The target is an RNA-binding S4 domain-containing protein from bacteria, and the sequence used here may be only one domain of it. The binder is a nanobody, a single antibody domain that usually grips its target with three loops, CDR1, CDR2 and CDR3. Every structure and every outcome below comes from computer modelling; nothing has been tested in the lab.

Target sequence: MNFTIEGEWIELCQLLKACNLCESGGAAKTLIQGGLVLVDGSVEQRRRKKIYPGQTVLCKDICITTK

Starting nanobody: EVQLVESGGGLVQPGGSLRLSCAASGRTDDLLMMAWFRQAPGQEREFVAGILLIGEKPLYADSVRGRFTNSRDNSKNTLYLQMNSLRAEDTAVYYCAAVEPKHIFRIKSASDYDYWGQGTLVTVSS

Modelled complex:
């Protein structure tokens, strides 16, 4: 699904849920803290990391570009 | 428009090495990812390796991890695939592909890539 950030940013775990990459906050935590999520090409393990428009998130072979 | 031209294919014995090159030209500034796919006769195109251009993050199919190395030369707009320890099952036509930014993009799905080269044949045979 296309993702447009409504405010200035969205938390990484919330982004993964909003894009249907996981079913729950617990699943998002597992993916993020397990090192399976890249933000702008780098592993991100902070589930509350702020994601701004124009960033690229890779998870489960799905690449999301935020706007 | 982006044009992609592959080179470096050929005949090699099992255990050998080849280095493929993909030269990109045109409007390459906004590409999100460049990748290599391969297609053996009677098979669909299969993801081999890619580079997410932001951060220069290489990605690999499990079948080639540890044997192939993907890299990029920004000054030449060239994507390289170093293939080591080649096996008969690596025989295929290898294609370079690229994609512009999308909201959602499946990195291993050939149908999601916008630009394709003509392919270069790699044959691994005794």
């Amino acid at each position: 699904m296309n993702f447009t950030i409504e405010g200035e940013w969205i938390e990484l775990c919330q982004l993964l849920k909003a894009c249907n990459l996981c079913e729950s906050g617990g699943a998002a935590k597992t993916l993020i803290q397990g090192g399976l999520v890249l933000v702008d090409g780098s592993v991100e393990q902070r589930r509350r990391k702020k994601i701004y428009p124009g960033q690229t998130v890779l998870c489960k072979d799905i690449c999301i570009t935020t706007k | 428009e982006v044009q992609l031209v592959e080179s470096g294919g050929g005949l090699v014995q099992p255990g050998g090495s080849l280095r493929l090159s993909c030269a990109a030209s045109g409007r390459t500034d906004d590409l999100l990812m460049m990748a290599w796919f391969r297609q053996a006769p009677g098979q669909e195109r299969e993801f081999v390796a890619g580079i997410l251009l932001i951060g220069e993050k290489p990605l690999y199919a499990d079948s080639v991890r540890g044997r192939f190395t993907n890299s990029r030369d920004n000054s030449k707009n060239t994507l390289y695939l170093q293939m080591n320890s080649l096996r008969a099952e690596d025989t295929a036509v290898y294609y370079c592909a690229a994609v512009e930014p999308k909201h959602i993009f499946r990195i291993k799905s050939a149908s999601d890539y916008d630009y394709w080269g003509q392919g270069t044949l790699v044959t691994v045979s005794s």

Residues are numbered sequentially along each chain. The starting design has no trustworthy modelled placement on the target, so its contacts can't be read residue by residue. Its loops do offer plenty of raw material: greasy L32 in CDR1, L52 and I54 in CDR2, and a long CDR3 mixing charged and hydrophobic side chains. Each candidate is compared with the best design so far, the parent, and its changes are kept only if it is predicted to do better.

## Candidate 1: L32, K57, I104, R106

What happens when L32->R/K57->I/I104->Y/R106->G alters all three binder loops of the starting design?

Prediction: the set is computed to be unfavorable, and the starting design stays the parent. Charge arrives in CDR1 and leaves CDR2 and CDR3, while I104 gains an aromatic ring. Neither design has a reliable placement, so no contact explains the result or singles out one change.

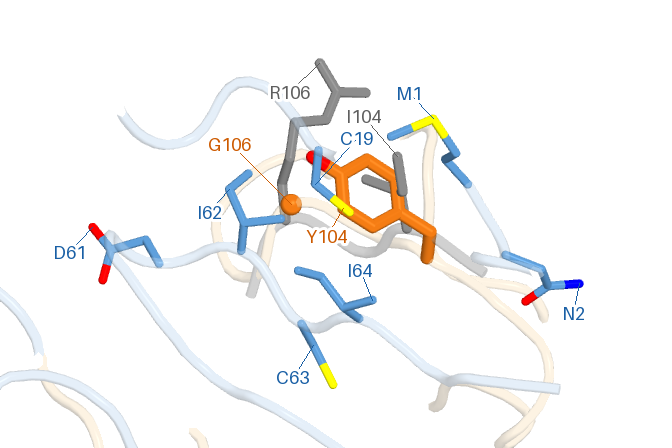
The binder changes I104->Y and R106->G, with old side chains in gray, new ones in orange and target residues M1, N2, C19, D61, I62, C63 and I64 in blue. The close-ups each come from a single predicted structure, whose polar contacts are dashed; a bond that most other predictions lack is treated as absent in the text.

## Candidate 2: P101, K102, I107

Can CDR3 be reworked alone, with P101->V/K102->G/I107->F?

Prediction: this candidate is computed to be unfavorable, so the parent is unchanged. The changes swap a rigid proline for valine, a charged lysine for bare glycine, and an isoleucine for a larger aromatic. The model settles on no dependable pose before or after, which leaves the cause open.

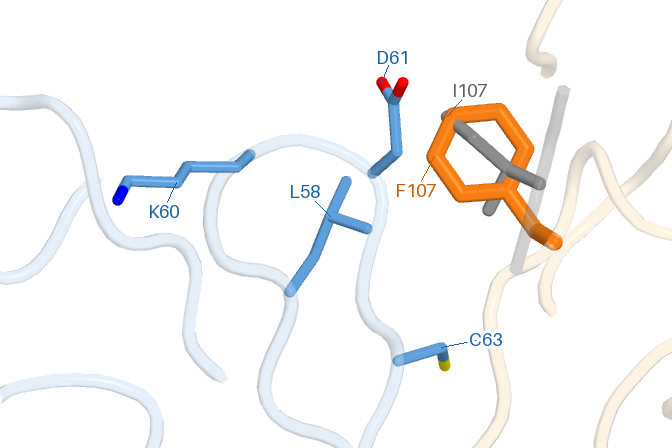
The binder change I107->F beside target residues L58, K60, D61 and C63.

## Candidate 3: L52, I54, K102, R106

Does it help to make CDR2 more polar and CDR3 greasier, through L52->T/I54->Q/K102->I/R106->L?

Prediction: no, the combination is computed to be unfavorable and is dropped. Two hydrophobic CDR2 side chains become polar, and two positive charges leave CDR3. One possible reason, only an inference, is that CDR2 loses greasy surface it needs. No confident contacts exist to test that.

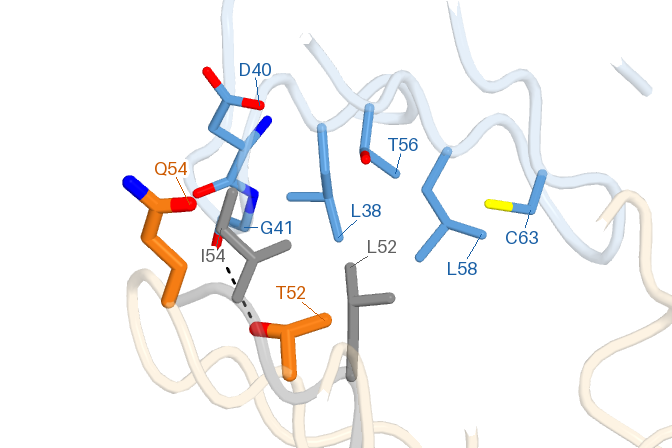
The binder changes I54->Q and L52->T near target residues L38, D40, G41, T56, L58 and C63.

## Candidate 4: L32, I54, F105, R106

How does the parent respond to L32->W/I54->V/F105->L/R106->T, which enlarges a CDR1 side chain and trims one in CDR2 and two in CDR3?

Prediction: computed to be unfavorable, so the starting design remains the parent. I54->V is a mild trim, whereas F105->L removes an aromatic ring and R106->T a positive charge. Without a settled pose on either side, the four effects can't be separated.

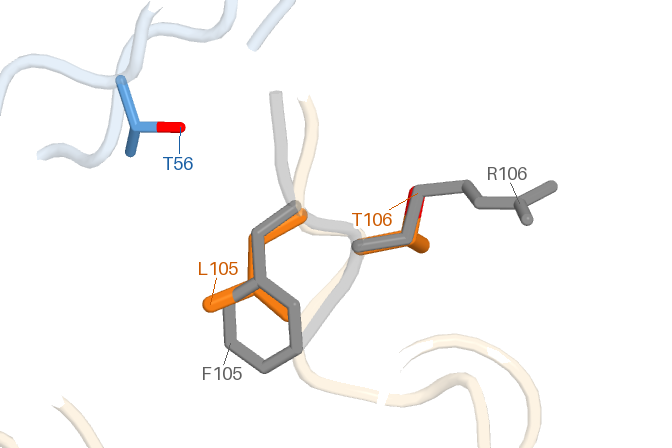
The binder changes F105->L and R106->T near target residue T56, with the old binder laid onto the new pose.

## Candidate 5: L32, K102, H103, K108

What if CDR1 is trimmed and the charges in CDR3 are rearranged, with L32->V/K102->G/H103->R/K108->H?

Prediction: the set is computed to be neutral, about level with the parent, and is not carried forward. Yet contacts now appear. V32 rests against target T65, H108 lies against D61, and the backbones of G102 and R103 hydrogen-bond to F3 and T65. The parent has no reliable contacts for comparison, so why these bring no predicted gain is unclear.

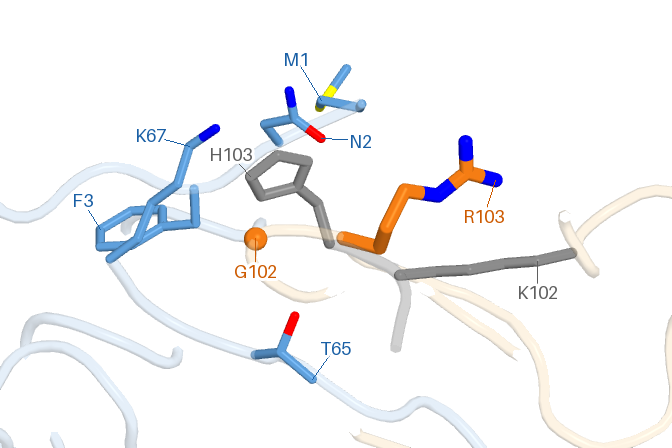
The binder changes H103->R and K102->G beside target residues M1, N2, F3, T65 and K67.

## Candidate 6: L32, I107

Would a smaller set, L32->G/I107->F, do better by removing a CDR1 side chain and enlarging one in CDR3?

Prediction: it is computed to be unfavorable, and the parent stands. Glycine gives up all of leucine's greasy surface, while phenylalanine adds some at the other site. Neither residue has a dependable contact before or after, so the blame can't be divided between them.

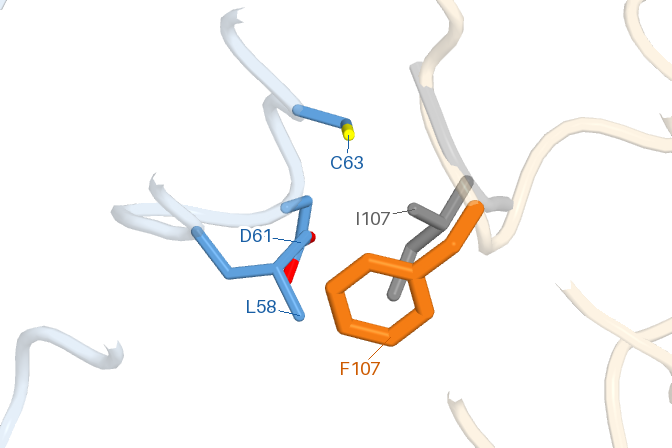
The binder change I107->F near target residues L58, D61 and C63.

## Candidate 7: L52, K57, I107

Can CDR2 take L52->Q/K57->Y while CDR3 takes the gentle swap I107->L?

Prediction: the trio is computed to be unfavorable and is not kept. I107->L preserves size and greasiness, so the CDR2 changes, which add polarity at 52 and remove a positive charge at 57, look like the likelier problem. That is an inference, since no trusted contacts back it.

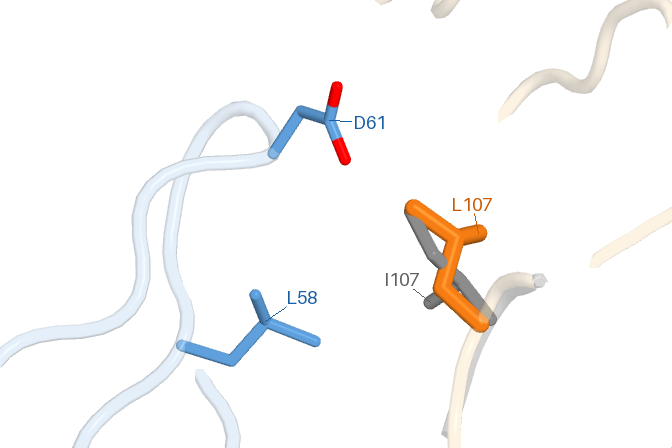
The binder change I107->L near target residues L58 and D61, with the old binder laid onto the new pose.

## Candidate 8: I104, R106, I107

What do two bulky aromatics and an acid do in CDR3, as I104->W/R106->W/I107->E?

Prediction: the candidate is computed to be unfavorable, leaving the parent in place. The loop gains two large rings, loses one positive charge and gains a negative one. A charge replacing greasy I107 could be costly if that side chain is buried, but no reliable pose shows whether it is.

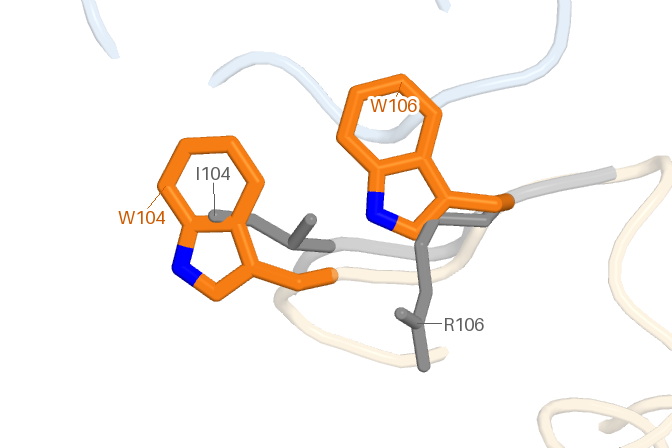
The binder changes I104->W and R106->W, with the old binder laid onto the new pose and no target residue close enough to be drawn.

## Candidate 9: L52, I104, K108

Does trading a greasy CDR2 residue for a charged one, and adding two rings in CDR3, suit the target? The changes are L52->R/I104->F/K108->F.

Prediction: they are computed to be unfavorable together, and the parent holds. L52 again loses its hydrophobic character, this time to a long, positively charged side chain, and I104 again becomes aromatic. The model gives no firm contacts that would rank these effects.

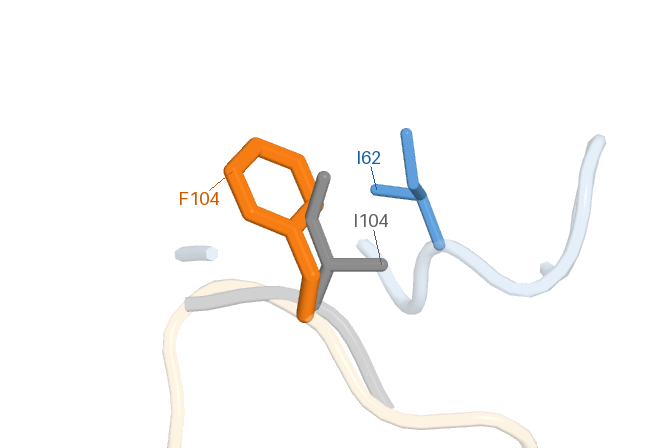
The binder change I104->F near target residue I62, with the old binder laid onto the new pose.

## Candidate 10: K57, L59, I104, I107

How does K57->N/L59->M/I104->F/I107->N, split evenly between CDR2 and CDR3, compare with the parent?

Prediction: this set is computed to be unfavorable and goes no further. K57 loses its charge, L59 becomes a more flexible methionine, I104 gains a ring and I107 turns polar. Both poses remain uncertain, so the result belongs to the group.

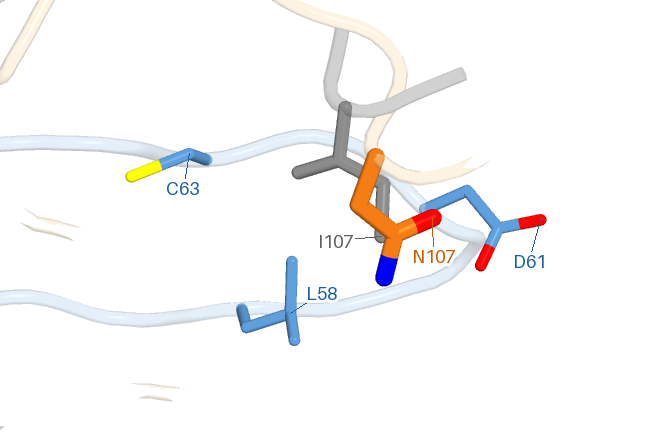
The binder change I107->N near target residues L58, D61 and C63.

## Candidate 11: I54, G55, K102, H103

What follows from I54->K/G55->F in CDR2 joined to K102->G/H103->R in CDR3?

Prediction: the combination is computed to be favorable and becomes the new parent. F55 lies against target D40, G41 and T56, and the backbone of G102 bonds with N2. R103 only grazes M1, N2, C63 and T65, while K54 has no steady contact. Glycine may help by letting CDR3 approach closely, though the starting design offers no reliable contacts to compare.

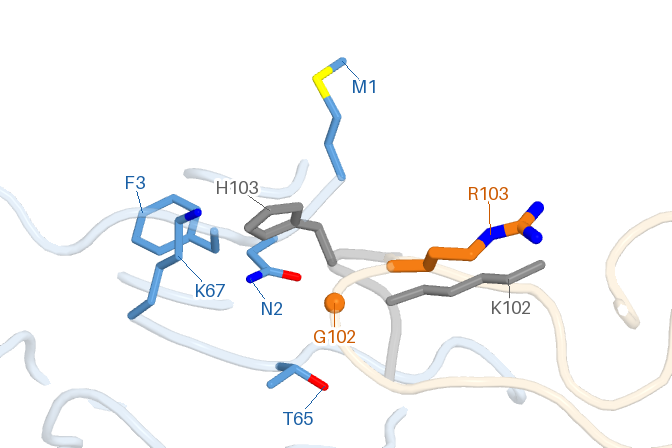
The binder changes H103->R and K102->G near target residues M1, N2, F3, T65 and K67.

## Candidate 12: F55, P101, I107

The parent now carries F55. What if that residue returns to glycine while CDR3 changes too, as F55->G/P101->V/I107->F?

Prediction: the set is computed to be strongly favorable and is the new parent. G55 barely meets D40, so the ring's contacts with D40, G41 and T56 appear dispensable. V101 gains contact with K67. F107 keeps I107's packing on L58 and D61 and its backbone bond with D61. Elsewhere, L52 now packs on T56 and L58, and L32 on G54, while a G102 bond to N2 is lost. The added greasy contact may explain the gain, but no single change can claim it.

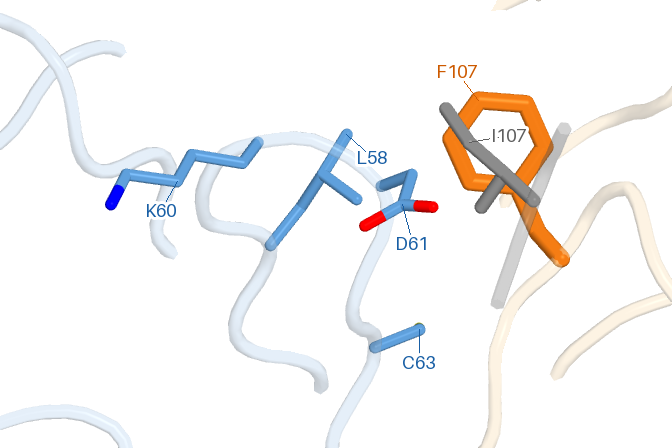
The binder change I107->F beside target residues L58, K60, D61 and C63.

## Candidate 13: E100, R103, F107

How replaceable are three CDR3 residues of this parent, tested as E100->D/R103->Q/F107->M?

Prediction: the changes are computed to be strongly unfavorable, and the parent stays. In it, the backbones of E100 and R103 bond to T65, while F107 packs on L58 and D61. The candidate has no confident pose, so none of this can be counted on. D100 is shorter, Q103 lacks arginine's charge and M107 lacks a ring; any of these may matter.

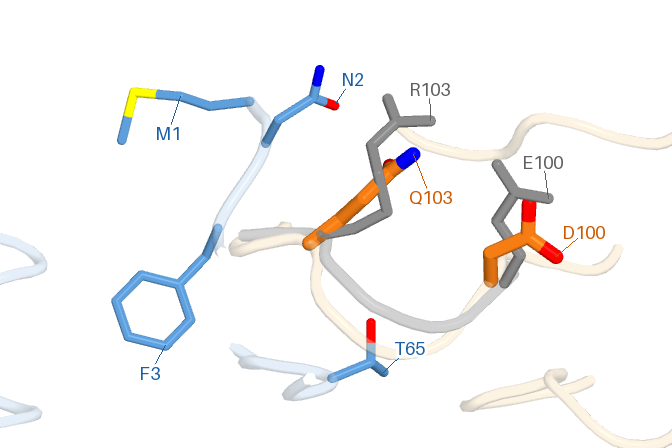
The binder changes R103->Q and E100->D near target residues M1, N2, F3 and T65, with the variant laid onto the earlier design's pose.

## Candidate 14: L52, G102

Can the parent accept a reshaped CDR2 side chain and a large one in CDR3, with L52->I/G102->Y?

Prediction: the pair is computed to be strongly unfavorable and is discarded. L52 had packed on T56 and L58, and G102's backbone had bonded with F3 and T65; the candidate keeps no dependable placement. Tyrosine's bulk probably crowds a spot where glycine fits, though L52->I may contribute.

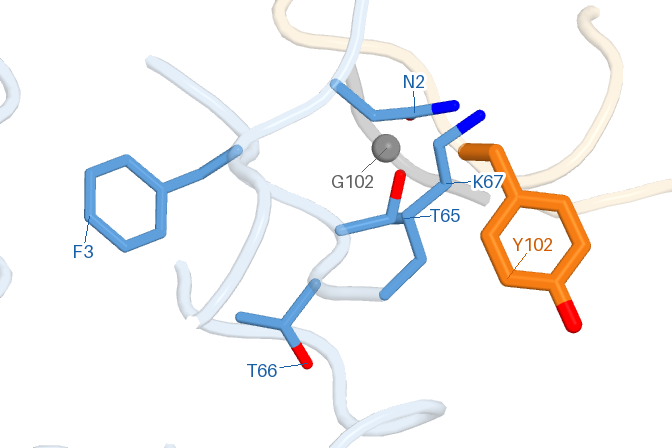
The binder change G102->Y near target residues N2, F3, T65, T66 and K67.

## Candidate 15: L32, I104

What if two greasy side chains are trimmed, as L32->G/I104->V?

Prediction: the pair is computed to be favorable and becomes the parent. G32 gives up packing on G54 and keeps only a light touch on T65. V104 keeps every contact of I104: the backbone bond with M1 and the packing on M1, F3, C19 and I64. L52 and F107 both gain contact with C63, while K57 loses G41 and L59 loses L58. Valine, slightly smaller but still greasy, seems to suit the same pocket.

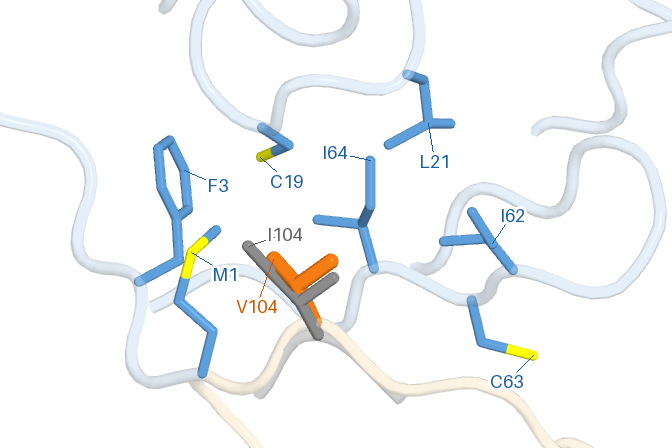
The binder change I104->V among target residues M1, F3, C19, L21, I62, C63 and I64.

## Candidate 16: L52, G102, V104

Does the parent tolerate L52->P/G102->D/V104->F, a proline in CDR2 plus an acid and a ring in CDR3?

Prediction: the trio is computed to be strongly unfavorable, so the parent remains. It had L52 on T56, L58 and C63, G102 bonded with F3 and T65, and V104 packed among M1, F3, C19 and I64. No reliable pose survives. Phenylalanine may be too large for valine's place, but the three effects can't be separated.

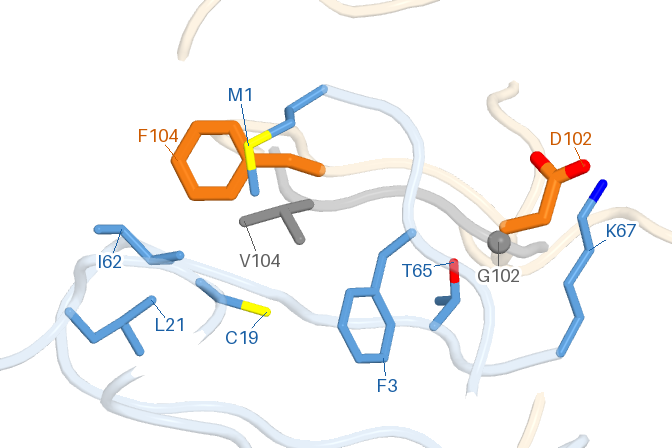
The binder changes V104->F and G102->D near target residues M1, F3, C19, L21, I62, T65 and K67, with the variant laid onto the earlier design's pose.

## What this target wants from a binder

The best design overall is candidate 15, computed to be strongly favorable against the starting design and now with a confident modelled pose. It differs from the start by L32->G/I54->K/P101->V/K102->G/H103->R/I104->V/I107->F.

Final nanobody: EVQLVESGGGLVQPGGSLRLSCAASGRTDDLGMMAWFRQAPGQEREFVAGILLKGEKPLYADSVRGRFTNSRDNSKNTLYLQMNSLRAEDTAVYYCAAVEVGRVFRFKSASDYDYWGQGTLVTVSS

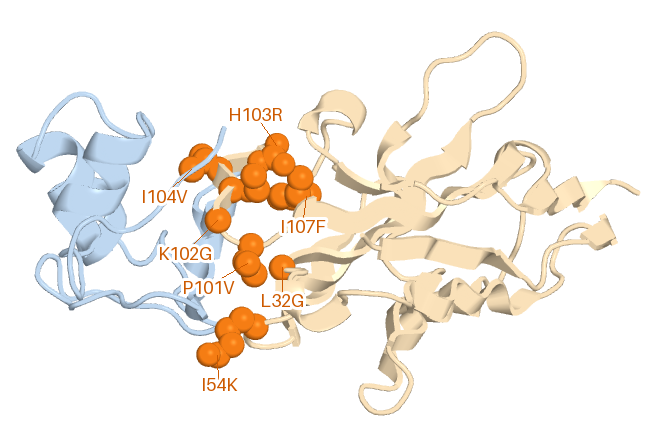
The whole final complex, with the target in pale blue, the binder in pale orange and the side chains that differ from the start as orange spheres.

The predictions favor a CDR3 that runs along the target's M1 to F3 and D61 to T65, supported by CDR2. At binder position 104 they favor a compact greasy residue, isoleucine or valine, against M1, F3, C19 and I64; every candidate that put an aromatic there fared worse, always alongside other changes. At 102, glycine suits the backbone bonds with F3 and T65, and isoleucine, tyrosine and aspartate all appeared in unfavorable sets. Glycine alone is no guarantee, since it also appeared in an unfavorable and a neutral one.

Position 107 favors phenylalanine against L58, D61 and C63, but only in the later context: the same change sat in two unfavorable sets on the starting design. R103, whose side chain bonds to N2, and E100, whose backbone bonds to T65, are best kept, though their replacements were tried only together. F105 packs on C63, and its one replacement, leucine, was in an unfavorable set.

In CDR2, leucine at 52 is the safest choice, packing on T56, L58 and C63; threonine, glutamine, arginine, isoleucine and proline all came in losing combinations. Lysines at 54 and 57 reach D40 and L38, and the charge of K54 plausibly suits acidic D40. An aromatic at 55 is not needed, and glycine at 32 is acceptable in the final setting. Above all, the predictions advise against bulk at 102 and 104 and against losing the greasy contact at 52.